Our target was a Knr4/Smi1-like domain-containing protein from Crossiella, possibly just one domain of it.

Target sequence: MTTWNADHIRATLTAAAAKDPAGDYTLHPVLSEAAVAGFEAQHGITLPEDYRTFLLQVGNGGAGPDYGVHPLGETEPSPGGTLEIAEIGCDHYHHLVLTGPSRGRIWLDPNSGAGSAANFHDWYLTWLAAL

The site spanned strands and loops, mixing acidic side chains with tyrosines, histidines and a cysteine. Against it stood an 81-residue helical minibinder.

Starting binder: MSEREKREERKREKREIADELREALRKKGMSEEDIDYIFRHELKFFHKPDEIYPEIFKGMPEDVREIIRKYFERLRELRRR

Here is the predicted structure of the unmutated complex.
């Protein structure tokens, strides 16, 4: 089970907001287990554990790489087994792979691993470390 | 219109603007590789242009910079909606 240091993340975002008032470093409130399980049941999927625990322990999106992490439910799982989790810009997005041998990876293209990150956890913390 | 339908319409509009920008940059002789780089740095282009990787932007002609700014402003406006 992935365990997030939510206090560290929130402190880091607070410090970043002080240094960059024009940026948006706000996290949405965490989701309940029932809300996450409801989304999973509705779509017949199981979210990768690190993303799932992020929603439960850290926040339901907000501050994150590029234009930030989408709240759960803003997008729907694709038929190909990916979930758009963030916008990069110019019609480019980060996609979390939900099924198959690449499950848990972050892709730039919903059909391939181009520009991928190993998982949501490393993707988010790499961004956080660079603030 | 449902939230799903609104989101898909906004994506279509973003794609149209991005396609226009890509074609405009191609006409200025920019490589696909450099265009892709610019596209991945939309947010930084407006907020911290001096921190974008310098080779592409250091020597970029003013008319090319203005093209990028014009289209990125259109994309920013869509995000407000």
């Amino acid at each position: 089970m992935t365990t997030w240091n939510a206090d560290h993340i929130r402190a880091t975002l607070t410090a970043a907001a002080a240094k960059d008032p024009a940026g948006d470093y706000t996290l949405h409130p965490v989701l309940s287990e029932a809300a996450v399980a409801g989304f999973e049941a509705q779509h017949g999927i199981t979210l990768p554990e690190d993303y799932r625990t992020f929603l439960l322990q850290v926040g339901n999106g907000g501050a994150g790489p590029d234009y930030g992490v989408h709240p759960l439910g803003e997008t729907e799982p694709s038929p190909g087994g990916t979930l758009e989790i963030a916008e990069i810009g110019c019609d480019h997005y980060h996609h979390l792979v939900l099924t198959g041998p690449s499950r848990g990876r972050i892709w730039l293209d919903p059909n391939s691993g181009a520009g991928s990150a190993a998982n949501f956890h490393d993707w988010y913390l790499t961004w956080l470390a660079a603030l | 219109m449902s939230e799903r339908e609104k989101r898909e319409e906004r994506k279509r509009e973003k794609r149209e603007i991005a396609d226009e920008l890509r074609e405009a940059l191609r006409k200025k002789g920019m490589s696909e590789e450099d265009i892709d780089y610019i596209f991945r740095h939309e947010l930084k282009f407006f907020h911290k242009p001096d921190e974008i990787y310098p080779e592409i932007f250091k020597g970029m002609p003013e008319d090319v910079r203005e093209i990028i700014r014009k289209y990125f402003e259109r994309l920013r406006e869509l995000r407000r909606r």

A script chose each mutation and applied it to the parent, meaning the best design so far. All structures and binding effects here were inferred by computation, and none was measured.

## Variant 1: Lys14→Ile

With Lys14→Ile, in the binder's first helix, the modelled interaction got stronger. The lysine had formed a salt bridge with the target's Glu87, whereas isoleucine settled against its Cys90 and Asp91. Nonpolar packing on that loop may have been worth more than the charge pair, although neighbouring contacts shifted too. This variant became the parent.

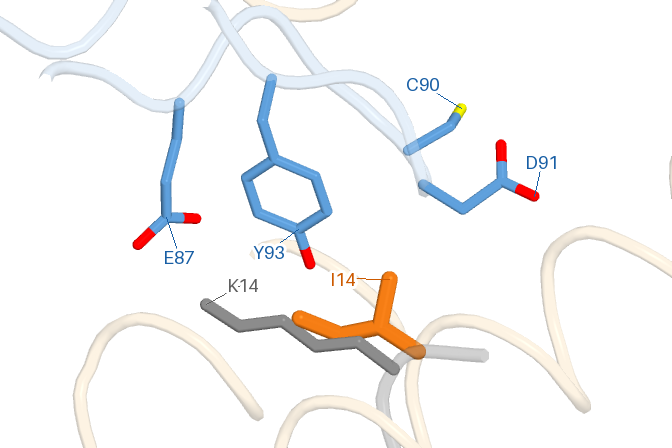
Lys14→Ile near target Glu87, Cys90 and Asp91, with the old side chain gray, the new one orange and target residues blue. Here and below, any dashes link polar atoms that lie close in one sampled model; the text goes by what most predictions agree on, which may be fewer bonds.

## Variant 2: Glu42→Gln

Glu42→Gln, in helix 2, was predicted to destabilize the complex greatly. Glutamate had touched the target's Gly89 and hydrogen-bonded to its Tyr67 and the backbone of Cys90. Glutamine is nearly the same shape, yet it left the binder without a reliable placement, suggesting that those bonds depended on a charged acceptor.

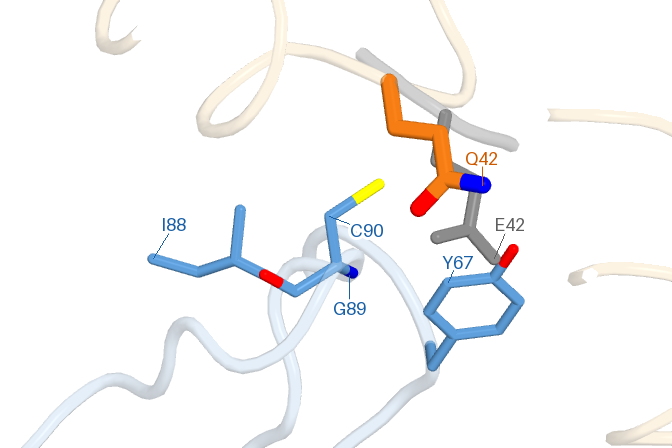
Glu42→Gln beside target Tyr67, Gly89 and Cys90.

## Variant 3: Arg7→Tyr

Back in helix 1, Arg7→Tyr outperformed the parent in silico. Arginine had reached the target's Thr75 and the backbone of Glu74. Tyrosine lay against those residues plus His70, Glu84 and Glu87, hydrogen-bonding to His70 and Glu84. A broad ring with a polar tip seemed to suit this patch, and the mutation was carried forward alongside Ile14.

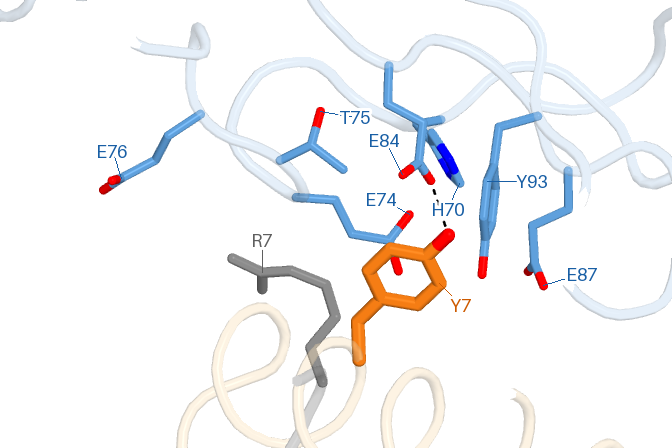
Arg7→Tyr among target His70, Glu74, Thr75, Glu84 and Glu87.

## Variant 4: Lys11→Ala

One helical turn along, Lys11→Ala was expected to give a much weaker binder. Lysine had paired with the target's Glu84 and rested on its Tyr93. Alanine offers neither the charge nor the reach, which probably explains why no dependable binding mode emerged.

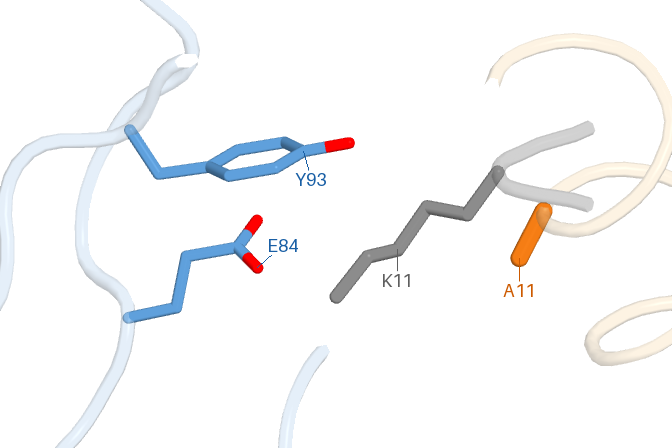
Lys11→Ala, overlaid on the parent's pose, near target Glu84 and Tyr93.

## Variant 5: Arg79→Ala

In helix 3, Arg79→Ala made the modelled interaction far weaker. Arginine had leaned on the target's Tyr67 while forming a salt bridge with Glu87. A methyl group could presumably do neither job, and the binder's position became uncertain.

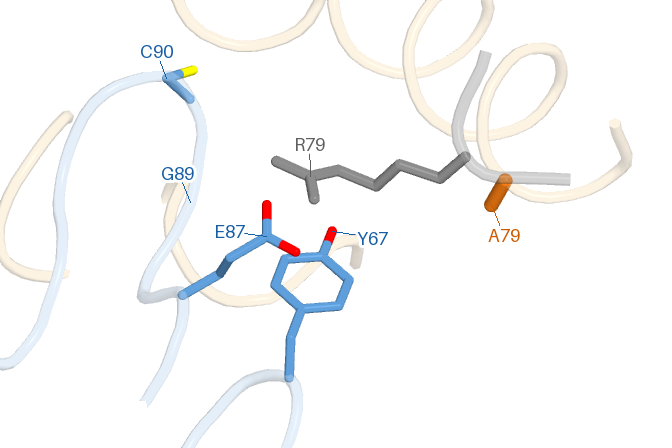
Arg79→Ala, overlaid on the parent's pose, near target Tyr67 and Glu87.

## Variant 6: Arg22→Pro

Arg22→Pro underperformed badly in silico. The arginine, in helix 1, had formed a salt bridge with the target's Asp91, and the variant yielded no convincing complex. Proline both removes the charge and tends to disrupt helices, so we could not separate those possible causes.

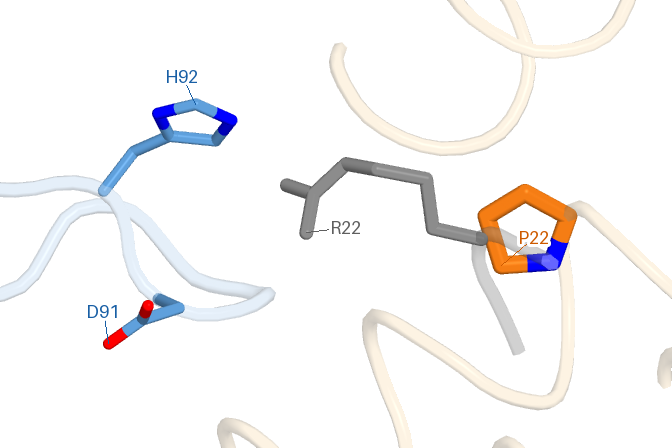
Arg22→Pro beside target Asp91 and His92.

## Variant 7: Arg40→Phe

The prediction for Arg40→Phe, in helix 2, was a strongly destabilized complex. Arginine had lain against the target's Ile88 and His92, but with phenylalanine the binder could not be placed reliably. Perhaps a rigid ring could not follow that surface as a flexible chain had.

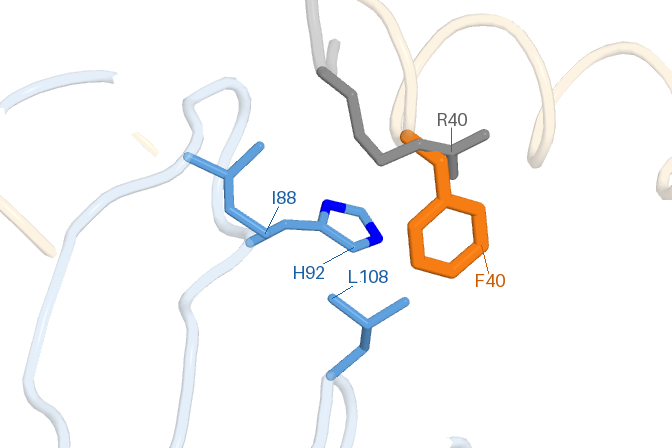
Arg40→Phe near target Ile88, His92 and Leu108.

## Variant 8: Glu42→Ala

Glu42→Ala sharply weakened the modelled interaction. Alanine had no way to keep glutamate's hydrogen bonds to the target's Tyr67 and Cys90 backbone, and no trustworthy arrangement appeared. Like glutamine, it pointed to the carboxylate as a likely anchor.

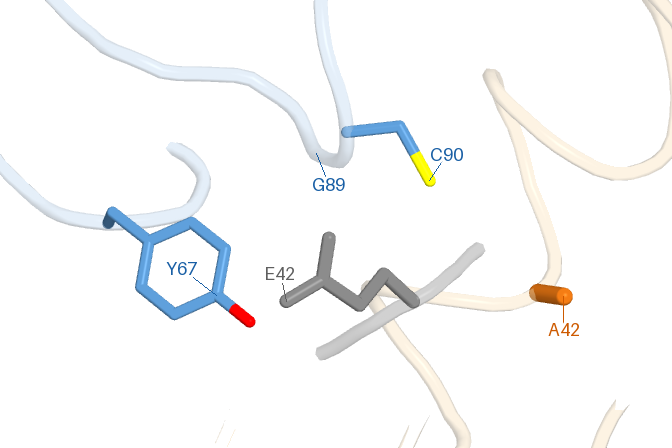
Glu42→Ala, overlaid on the parent's pose, beside target Tyr67, Gly89 and Cys90.

## Variant 9: Lys11→Tyr

Lys11→Tyr fell far below the parent in silico. Where lysine had engaged the target's Glu84 and Tyr93, tyrosine hydrogen-bonded to Asp66 and touched Ile88 and His94, with the binder docked differently. Those new contacts apparently did not make up for losing the original arrangement.

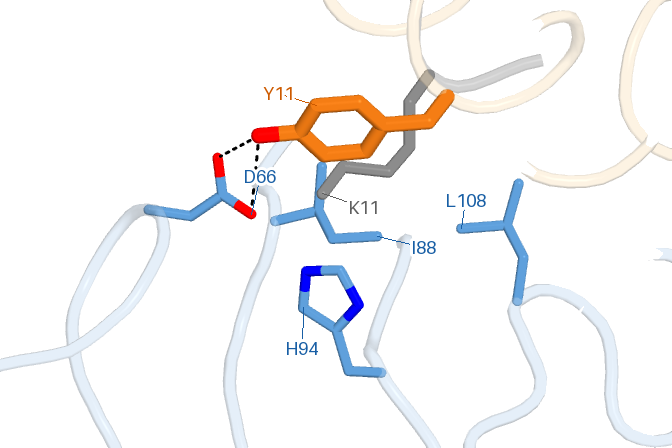
Lys11→Tyr, with the parent overlaid on the new pose, near target Asp66, Ile88 and His94.

## Variant 10: Glu42→Trp

The Glu42→Trp variant was expected to be a far weaker binder. Glutamate's fit against the target's Tyr67, Gly89 and Cys90 gave way to an ill-defined complex. Tryptophan may have crowded the spot, but the missing carboxylate was what it shared with glutamine and alanine.

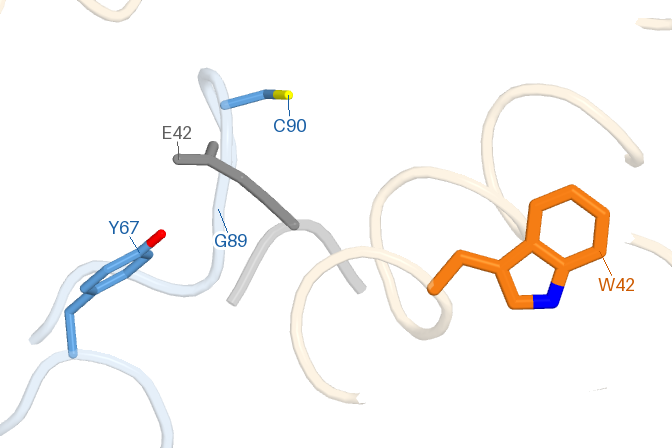
Glu42→Trp, overlaid on the parent's pose, beside target Tyr67, Gly89 and Cys90.

## Variant 11: Tyr7→Asn

Tyr7→Asn was predicted to destabilize the complex severely. Tyrosine had spread across the patch around the target's His70 and Glu84, whereas asparagine held no lasting contact. The binder's Arg4 also lost its packing against target Glu74 and Glu76. Asparagine can form hydrogen bonds, but here it was probably too short.

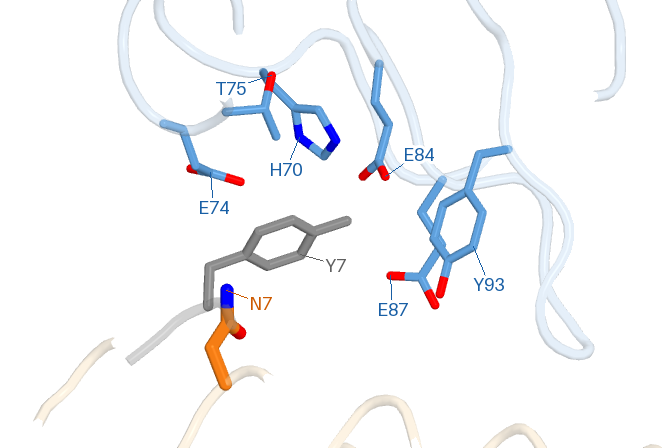
Tyr7→Asn near target His70, Glu74, Thr75 and Glu84.

## Variant 12: Tyr7→Phe

With Tyr7→Phe, the modelled interaction got weaker, though less so than with asparagine. The ring still met the target's His70, Glu74 and Thr75, but lost the hydrogen bonds and the contact with Glu84 and Glu87. Together, these variants suggested that both ring and hydroxyl contributed.

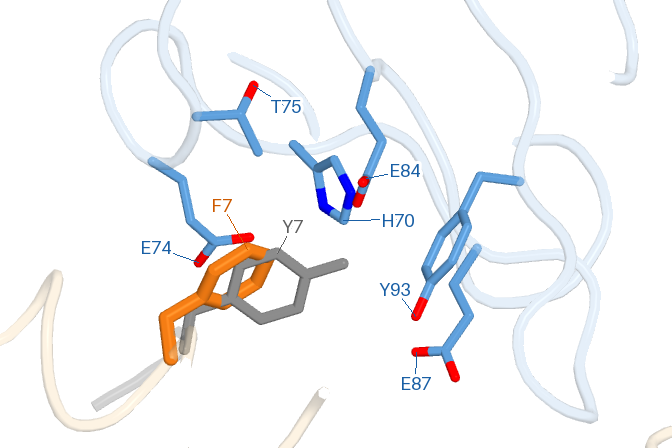
Tyr7→Phe among target His70, Glu74, Thr75, Glu84 and Glu87.

## Variant 13: Arg10→Met

Arg10→Met, in helix 1, underperformed by a wide margin in silico. Arginine had no persistent target contact in the parent, yet replacing it left the docking unresolved. The parent's contacts did not explain this, though losing positive charge near an acidic surface may have mattered.

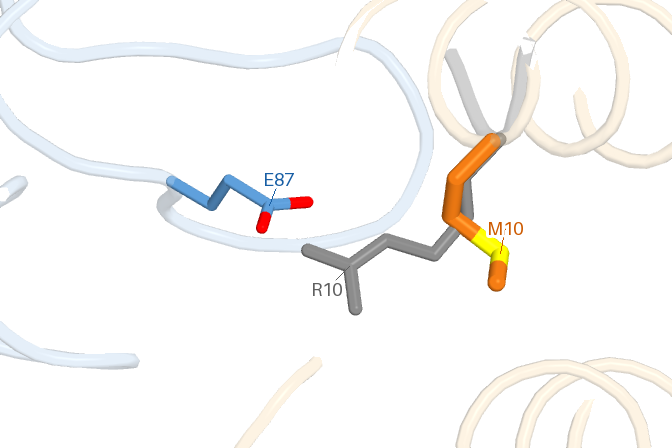
Arg10→Met, overlaid on the parent's pose, near target Glu87.

## Variant 14: Phe39→Trp

In helix 2, Phe39→Trp gave what was expected to be a much weaker binder. Tryptophan kept phenylalanine's contacts with the target's Cys90 and His92, reached Ile88 and hydrogen-bonded to His92. Those gains did not explain the outcome. The binder's Ile14 and Ala18 traded partners on target Cys90 and Asp91, hinting that the extra bulk disturbed the nearby fit.

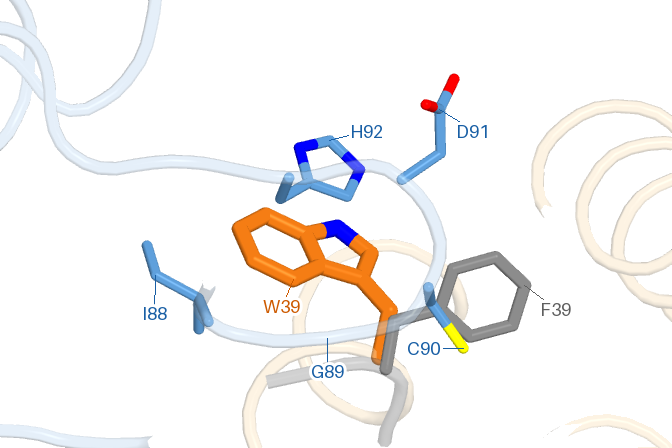
Phe39→Trp beside target Ile88, Cys90, Asp91 and His92.

## Variant 15: Lys11→Leu

The modelled interaction became far weaker with Lys11→Leu, and no credible binding geometry remained. Leucine could not reproduce lysine's salt bridge to the target's Glu84, whatever packing it might have offered Tyr93. As with alanine and tyrosine, the lost positive charge was the likely cause.

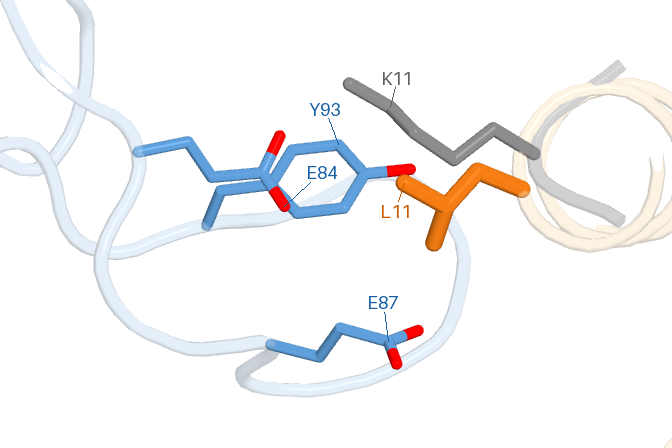
Lys11→Leu, overlaid on the parent's pose, near target Glu84, Glu87 and Tyr93.

## Variant 16: Phe39→Gln

Phe39→Gln was predicted to stabilize the complex. Glutamine preserved the packing against the target's Cys90 and His92 and added a hydrogen bond to His92. Elsewhere, binder Arg40 reached target Leu108 and binder Arg79 hydrogen-bonded to target Tyr67, while binder Tyr7 gave up some packing. Tryptophan had also bonded to His92, so the advantage may have come from doing so with a slimmer, more flexible side chain. This variant became the parent.

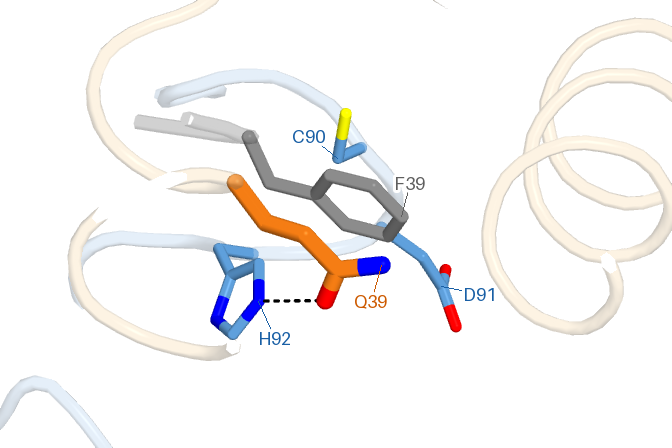
Phe39→Gln beside target Cys90, Asp91 and His92.

## Variant 17: Leu75→His

Leu75→His, in helix 3, greatly underperformed its parent in silico. Leucine had only grazed the target's Cys90. Histidine instead met target Tyr67, which lost its hydrogen bond to binder Arg79, while binder Glu42 lost contact with target Gly89. The ring may have intruded on an already well-fitted cluster, and the mutation was not kept.

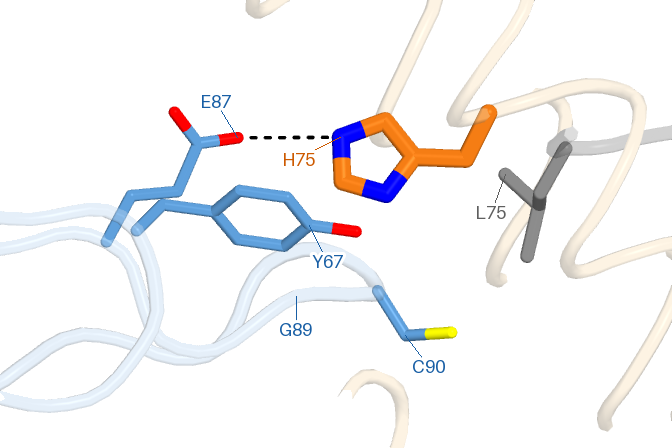
Leu75→His near target Tyr67, Glu87, Gly89 and Cys90.

## What this target wanted

The best design combined Lys14→Ile, Arg7→Tyr and Phe39→Gln, and was expected to be a much stronger binder than the starting one.

Final binder: MSEREKYEERKREIREIADELREALRKKGMSEEDIDYIQRHELKFFHKPDEIYPEIFKGMPEDVREIIRKYFERLRELRRR

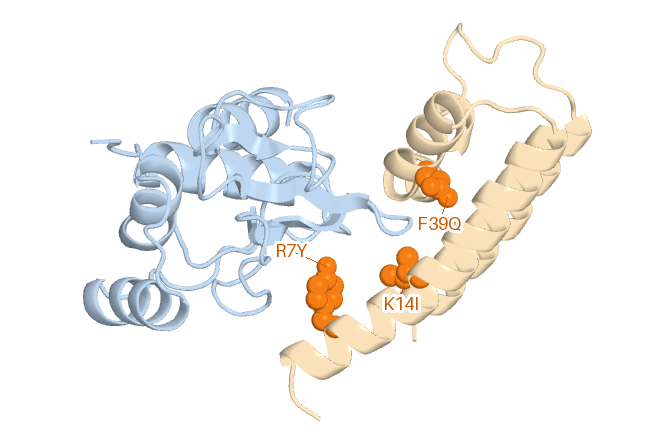
The final complex, with the target pale blue, the binder pale orange and side chains that differ from the start as orange spheres.

So what did the predictions favor? Along helix 1, they favored positive charges facing the target's acids: in the final model, binder Arg10, Lys11 and Arg15 paired with target Glu87, Glu84 and Asp91, respectively. They also preferred tyrosine's ring and hydroxyl at position 7, against target His70 and Glu84, and nonpolar isoleucine at 14, against target Cys90 and Asp91.

On the other helices, they favored a slim polar side chain at 39 and a flexible arginine at 40, both against target His92. Position 42 called for a carboxylate facing the target's Tyr67 and Cys90 backbone, and position 79 for an arginine spanning its Tyr67 and Glu87.

The predictions argued against removing the charge at binder positions 10, 11, 42 or 79, and against proline at 22, tryptophan at 39, phenylalanine at 40 and histidine at 75. Added contacts seemed to help only when the side chain also fitted among its neighbours.